Swapping residues in a nanobody against a beta-barrel protein

The target is an outer membrane protein beta-barrel domain-containing protein from Flavobacteriales.

Target sequence: MKKNLIIAAIAVFGMMNAQKNTLLLGGNIGYTSDNTSVSGKKSEVESFSFTPTVGYQFNDHWTVGINSTITSGKKPDDLGTLKENSFAIGPFIRYAVPLSQTFAVYGDLGAGYQNMKDTYTIAATTSERKMNGFYANFTPALFINFRNGFGLNFNIGGIRYGYLKDSDADVTNNRFNFSFGKEVGVGISKNFGLK

Starting nanobody, numbered sequentially along the chain: QVQLQESGGGSVQAGGSLKLSCAASGRTFSIDDWGWFRQAPGQDREFVATIFPDDKTAYADSVKGRFTISRDNAKNTGYLQMNSLKPEDTAVYYCAAWGFVRYGTGYIMSYWGQGTQVTVSS

Folding the sequences together gives this model.
Amino acid sequence: MKKNLIIAAIAVFGMMNAQKNTLLLGGNIGYTSDNTSVSGKKSEVESFSFTPTVGYQFNDHWTVGINSTITSGKKPDDLGTLKENSFAIGPFIRYAVPLSQTFAVYGDLGAGYQNMKDTYTIAATTSERKMNGFYANFTPALFINFRNGFGLNFNIGGIRYGYLKDSDADVTNNRFNFSFGKEVGVGISKNFGLK
Amino acid sequence: QVQLQESGGGSVQAGGSLKLSCAASGRTFSIDDWGWFRQAPGQDREFVATIFPDDKTAYADSVKGRFTISRDNAKNTGYLQMNSLKPEDTAVYYCAAWGFVRYGTGYIMSYWGQGTQVTVSS
């Protein structure tokens, strides 16, 4: 019994070393739909995001890298039209746990710079609000390996801390957000061997 | 909950002035933007004026130069100063207010008042 468990552990350990020293390239698209009710009034905002990623996987578990997220959203309302654009960029670290030759789970812990621009248009007159700051986030994901380090990943959100300051209005905002179930993301990636 | 209450409406002779006020009450959140709309009998509601967080303003062509929108953020109140009133300005005036509820998600919440009558006689 104990010998078979040790052999199984050794075999799993050996399989986990198969992806070391690889270059990761990938990209994700995401969708967020968030509904808020304040004072009985509902508000809906939909946004789409794109997250290109580059990284280095130095063993079967750990990857370090940089990703950037570009987000765009739009909502017409009774008074005018809101457009929202944001940009984030920063390093991340990933810990992966292979579940089989096909499936793995991982978590990404990232932090970096972010900015946001809100544009509100009423009667052909436009007002902008620009904010910048920092973020930190954690995103768990499922990875499906098709072959040779190429595969799909999926997430349903994560945990995010954001700091934003309005450069013109001397207003700051700190926000901690749980987005599980409110976001979906899907991406593709390929790990390339380095010699 | 946020409630908007207009005041300052009434009757005035042509060429006169009125100042409308819109007071917000209820649970506290940031109200950054204010607007005014009006609706004459048998007509669609039309835009009158708005003020943005950066103090930019916009006016309908029919009121430009005569009306001035302003606000007092400390009192959660928006204002519309109406000068040189004409009989064509007769309408129910509605205030609107909106603000961002959450940074990083871009939520805007908008609210309407119940309206106040303005009547301008010849």

All structures and outcomes here are a model's predictions, plausible but untested by experiment.

The first design swaps Arg102 to Asp and Gly106 to Arg in the binder's CDR3 loop, and is predicted to make no real difference. The starting nanobody cannot be placed reliably on the target, and rearranging these charges does not change that. The start remains the reference, the best design so far and the basis for the next swap.

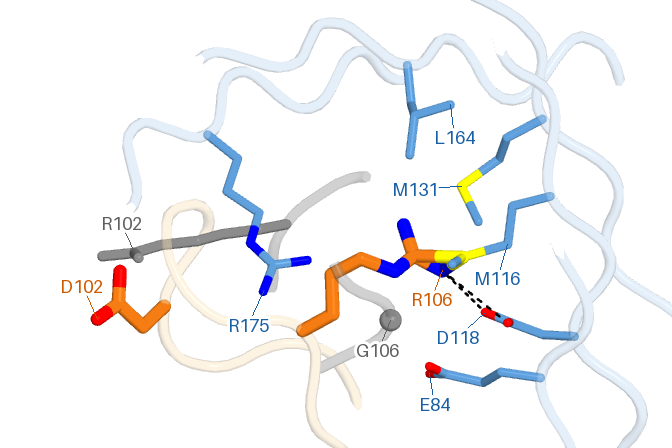
Arg102 to Asp and Gly106 to Arg, with the old binder laid onto the new pose, old side chains in gray, new ones in orange and target residues, including Glu84, Asp118 and Arg175, in blue. In every panel, a dashed line is a polar contact in that particular model; the description keeps to bonds found in a majority of the models.

Gly106 to Arg alone is also expected to leave affinity unchanged. The binder still has no dependable position, so there are no contacts to interpret, and the swap is dropped.

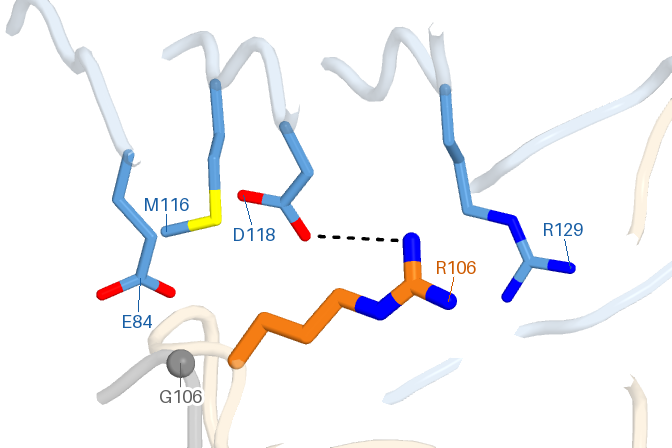
Gly106 to Arg, with target Glu84, Met116, Asp118 and Arg129.

Pairing Pro53 to Phe in CDR2 with Arg102 to Gln in CDR3 is predicted to be advantageous. A defined interface appears: Phe53 rests against target Glu128 and Arg129, while Gln102 meets target Asn173 and hydrogen bonds to Arg175. The ring offers a broad surface to long side chains, and glutamine may avoid repulsion between arginines, but neither swap can take the credit alone. This design becomes the reference.

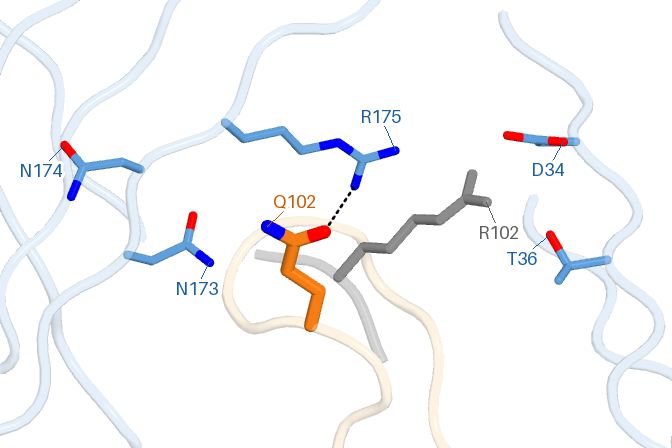
Arg102 to Gln, with target Asn173, Asn174 and Arg175.

Gln102 to Glu is predicted to be tolerated, without gain. Glutamate stays against target Arg175 but gives up the hydrogen bond and the contact with Asn173. Attraction between opposite charges may offset those losses. The reference keeps glutamine.

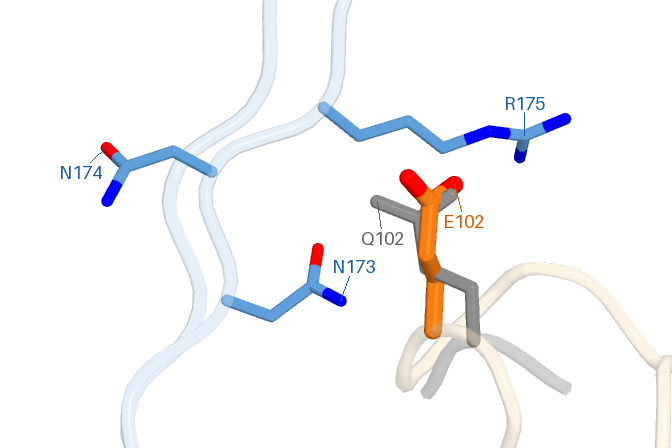
Gln102 to Glu, beside target Asn173, Asn174 and Arg175.

In CDR2, Thr50 to Asp is predicted to be severely damaging. Threonine only grazes target Ile122, yet with aspartate the whole binder loses its reliable placement. A likely reason is the cost of shielding a charge from water beside a hydrophobic side chain. Thr50 stays.

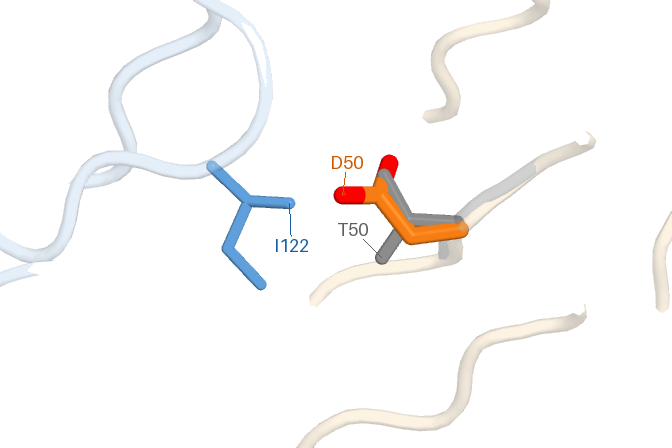
Thr50 to Asp near target Ile122, with the variant laid onto the earlier design's pose.

Swapping Tyr107 to Met in CDR3 leaves expected affinity about the same. Tyrosine hydrogen bonds to target Asp34 and lies against Thr36 and Val45, whereas methionine just brushes Thr36, Ser43 and Lys75. Elsewhere, binder Gln102 loses its packing against target Arg175, but binder Ser110 gains a hydrogen bond to target Asp77, which may compensate. The reference is unchanged.

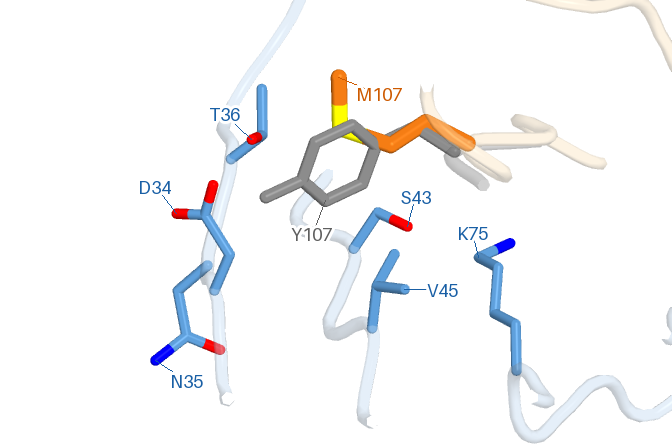
Tyr107 to Met, with target Asp34, Thr36, Ser43, Val45 and Lys75.

At the same position, Tyr107 to His is predicted to stabilize the complex. Histidine keeps the hydrogen bond to target Asp34, adds another to Ser43, and fits along the strand segments from Asp34 to Thr36 and Ser43 to Val45. Binder Phe29 also picks up target Val38. A compact ring whose nitrogens can donate or accept hydrogen bonds seems well suited to this largely polar patch. His107 joins the reference.

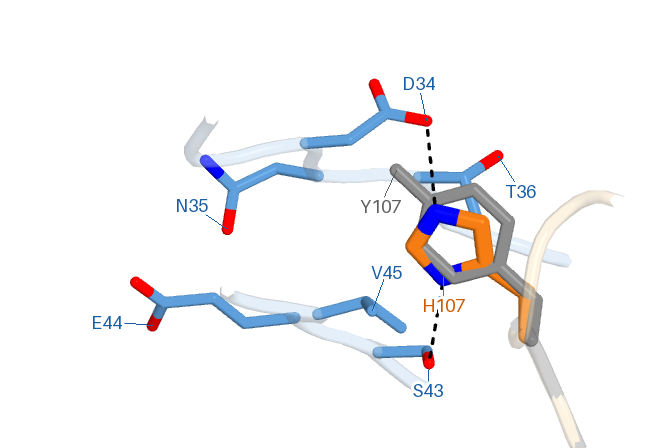
Tyr107 to His, with target Asp34, Asn35, Thr36, Ser43, Glu44 and Val45.

The next design combines Trp98 to Tyr with His107 to Tyr, both in CDR3, and is expected to reduce affinity sharply. Tyr98 retains target Leu79 and Tyr120 but no longer reaches Ile122. Tyr107 hydrogen bonds to target Asp34 and Thr36 while losing Ser43. Binder Asp54 gains a hydrogen bond to target Ser127, but binder Phe100 leaves target Leu82, and binder Gln102 loses a hydrogen bond to target Asn173. Undoing the histidine probably explains part of the drop, and the smaller ring at 98 may add to it. Neither swap is kept.

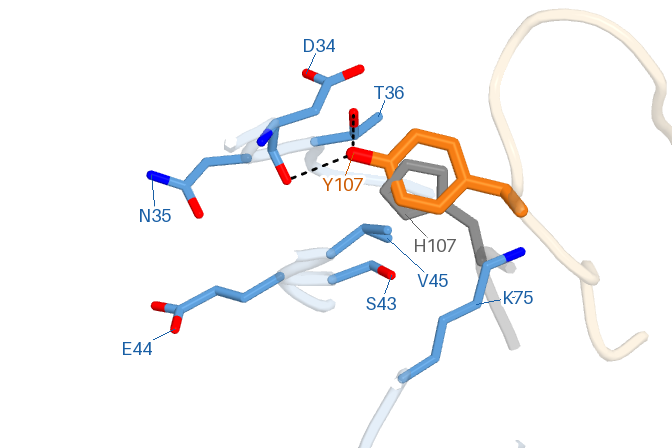
His107 to Tyr, with target Asp34, Thr36, Ser43 and Val45.

Ser30 to Arg, in CDR1, is predicted to be neutral. Neither side chain makes lasting contact with the target, which probably explains the indifference, although binder His107 loses its packing against target Asp34. The reference retains serine.

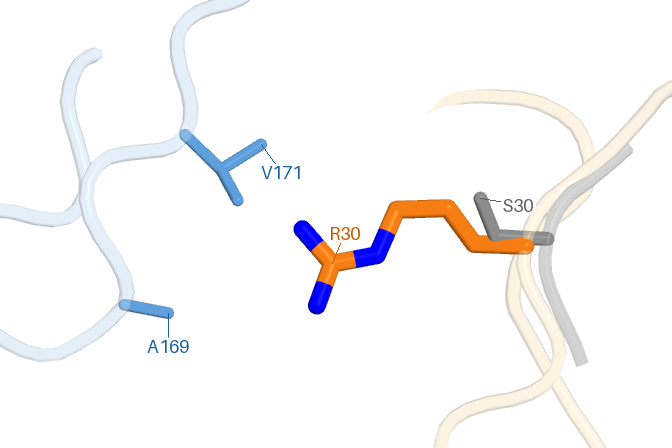
Ser30 to Arg, with target Ala169 and Val171.

Together, Asp33 to Ala in CDR1 and Ala58 to Gly in CDR2 are expected to enhance affinity. Ala33 lightly touches target Ile122, where aspartate had no consistent partner, and Gly58 keeps only a trace of alanine's contact with target Thr125. Binder Asp32 and Phe52 now settle against target Tyr120, with Asp32 also forming a hydrogen bond. Meanwhile, binder Phe29, Phe100 and Met109 release target Val38, Asp118 and Lys42, respectively. Shedding charge and bulk may let the loops sit closer around Tyr120, though the two effects cannot be separated. Both swaps carry forward.

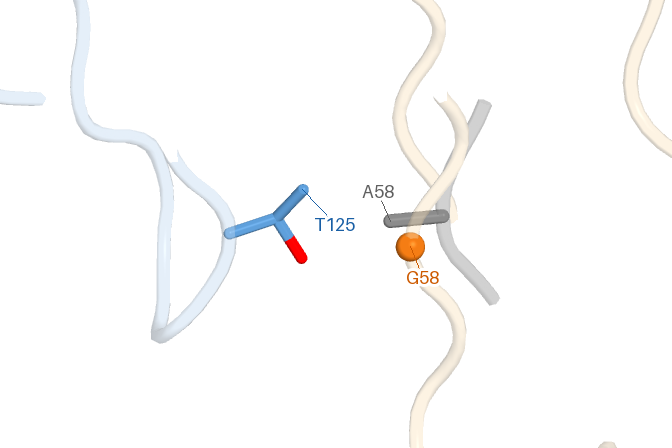
Ala58 to Gly, beside target Thr125.

For Asp32 to Val in CDR1, the prediction is a more stable complex. Aspartate has a hydrogen bond to target Tyr120 and a salt bridge to Arg129; valine gives up both and simply sits against Tyr120. The contacts alone do not explain the gain. Perhaps those polar bonds fail to repay the cost of stripping water from aspartate. Val32 enters the reference.

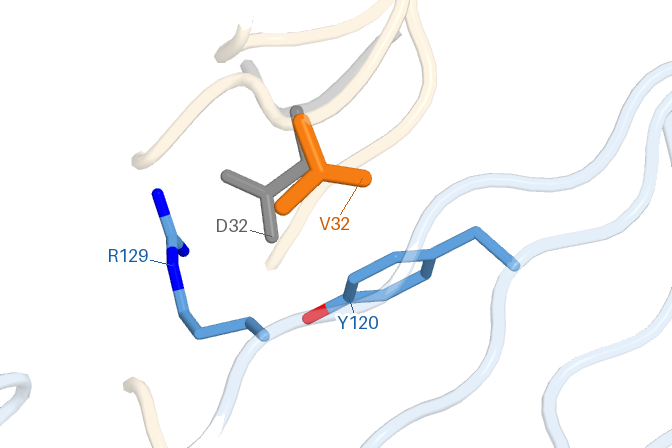
Asp32 to Val, with target Tyr120 and Arg129.

Asp54 to Glu in CDR2 is predicted to destabilize the complex. Either acid hydrogen bonds to target Ser127, but with glutamate, binder Phe100 loses target Leu82 and Tyr120, and binder Tyr103 loses target Arg129. Keeping that bond with a longer side chain may nudge the binder enough to loosen CDR3. Aspartate is retained.

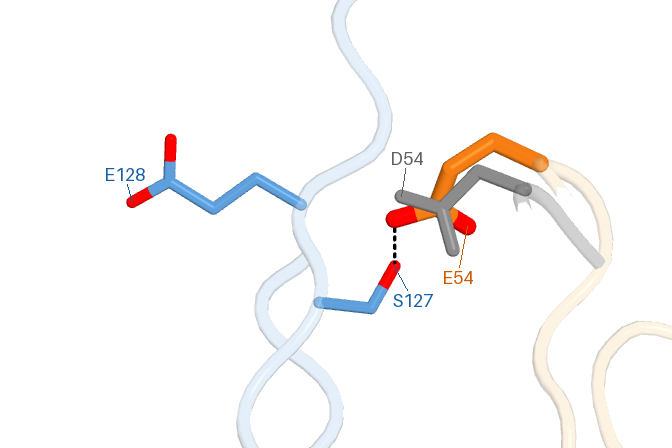
Asp54 to Glu, with target Ser127 and Glu128.

With Ser110 to Gln in CDR3, expected affinity falls steeply. Serine hydrogen bonds to target Asp77 and Asp78, touches Leu79, and bonds through its backbone to Lys41. Glutamine merely leans on Asp77, and the same contacts of binder Phe100 and Tyr103 vanish as in the previous design. The site appears to fit a short hydroxyl and leave little room for a longer amide. The swap is discarded.

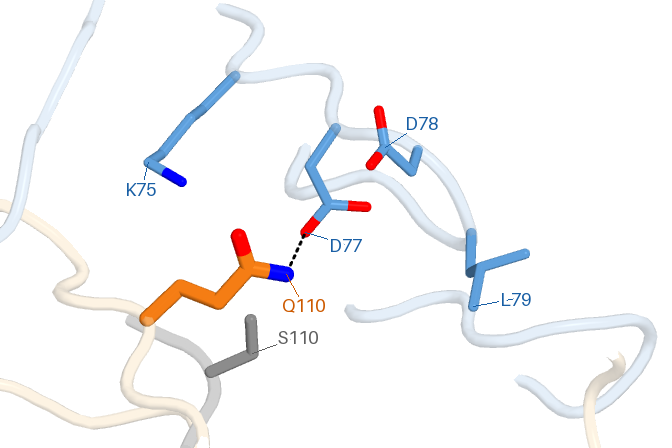
Ser110 to Gln, with target Lys75, Asp77, Asp78 and Leu79.

A design carrying Trp98 to Tyr and Ile108 to Pro in CDR3 is predicted to be damaging. In the current reference, tryptophan hydrogen bonds to target Asp77 and spans Leu79, Gly80, Thr81, Tyr120 and Ile122; tyrosine holds only Leu79 and Tyr120. Pro108 keeps target Leu82 and gains a backbone hydrogen bond to Lys75, but loses Tyr120. Binder Thr105 gains target Thr36, and the backbone of binder Gly106 bonds to target Asn173 and Arg175, yet binder Phe100 and Tyr103 again lose packing. The new bonds seemingly cannot replace the lost nonpolar contact, though neither swap can be blamed alone. The reference stands.

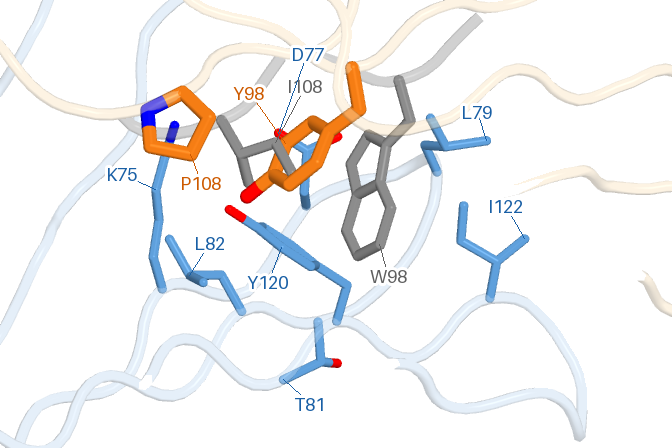
Trp98 to Tyr and Ile108 to Pro, with target Lys75, Asp77, Leu79, Leu82, Tyr120 and Ile122.

Combining Thr50 to Val in CDR2 with Ser110 to Asp in CDR3 is expected to reduce affinity. Valine keeps target Ile122 and adds Thr125. Asp110 preserves the backbone bond to target Lys41 but loses serine's bonds to Asp77 and Asp78, and brings a negative charge close to Asp77. Binder Ile108 gains a backbone bond to target Lys75, while binder Phe47, Ala96 and Trp98 lose packing against target Ile122, Leu79 and Asp77, respectively. Charge repulsion is a plausible cause, but valine may contribute. Both swaps are left behind.

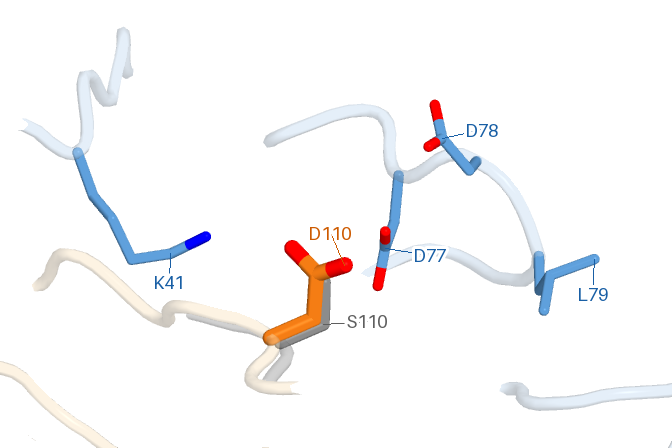
Ser110 to Asp, with target Lys41, Asp77, Asp78 and Leu79.

The best design overall is the reference carrying Asp32 to Val, Asp33 to Ala, Pro53 to Phe, Ala58 to Gly, Arg102 to Gln and Tyr107 to His. Its interface is confidently modelled, and it is predicted to be a large improvement on the start.

Final sequence: QVQLQESGGGSVQAGGSLKLSCAASGRTFSIVAWGWFRQAPGQDREFVATIFFDDKTGYADSVKGRFTISRDNAKNTGYLQMNSLKPEDTAVYYCAAWGFVQYGTGHIMSYWGQGTQVTVSS

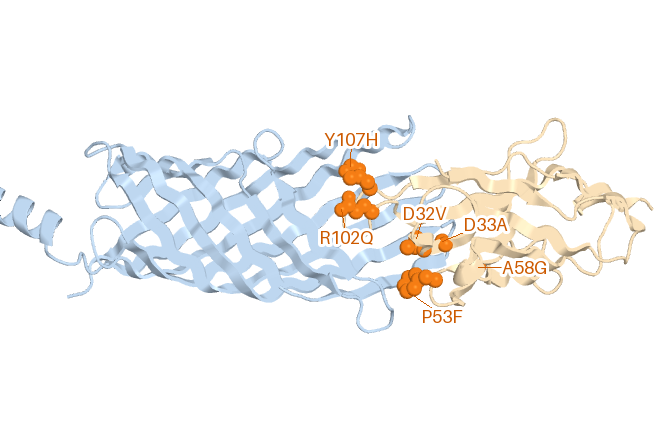
The final complex, with the target in pale blue, the binder in pale orange and side chains that differ from the start as orange spheres.

The predictions favor a binder that covers target Leu79, Leu82, Tyr120 and Ile122 with aromatic and hydrophobic side chains, here chiefly Val32, Phe52, Phe53, Trp98, Phe100 and Ile108, supported by framework Phe37, Phe47 and Trp112. Around that core they favor compact polar residues: histidine at 107 for target Asp34 and Ser43, serine at 110 for target Asp77 and Asp78, and aspartate at 54 for target Ser127. Binder position 102 accepts glutamine or glutamate, and position 30 accepts serine or arginine.

They disfavor aspartate beside the hydrophobic patch at binder positions 32 and 50, and possibly 33, as well as longer side chains at 54 and 110. Shrinking Trp98, placing proline at 108 and pointing an acid at target Asp77 also look unfavorable, although that evidence comes only from paired swaps.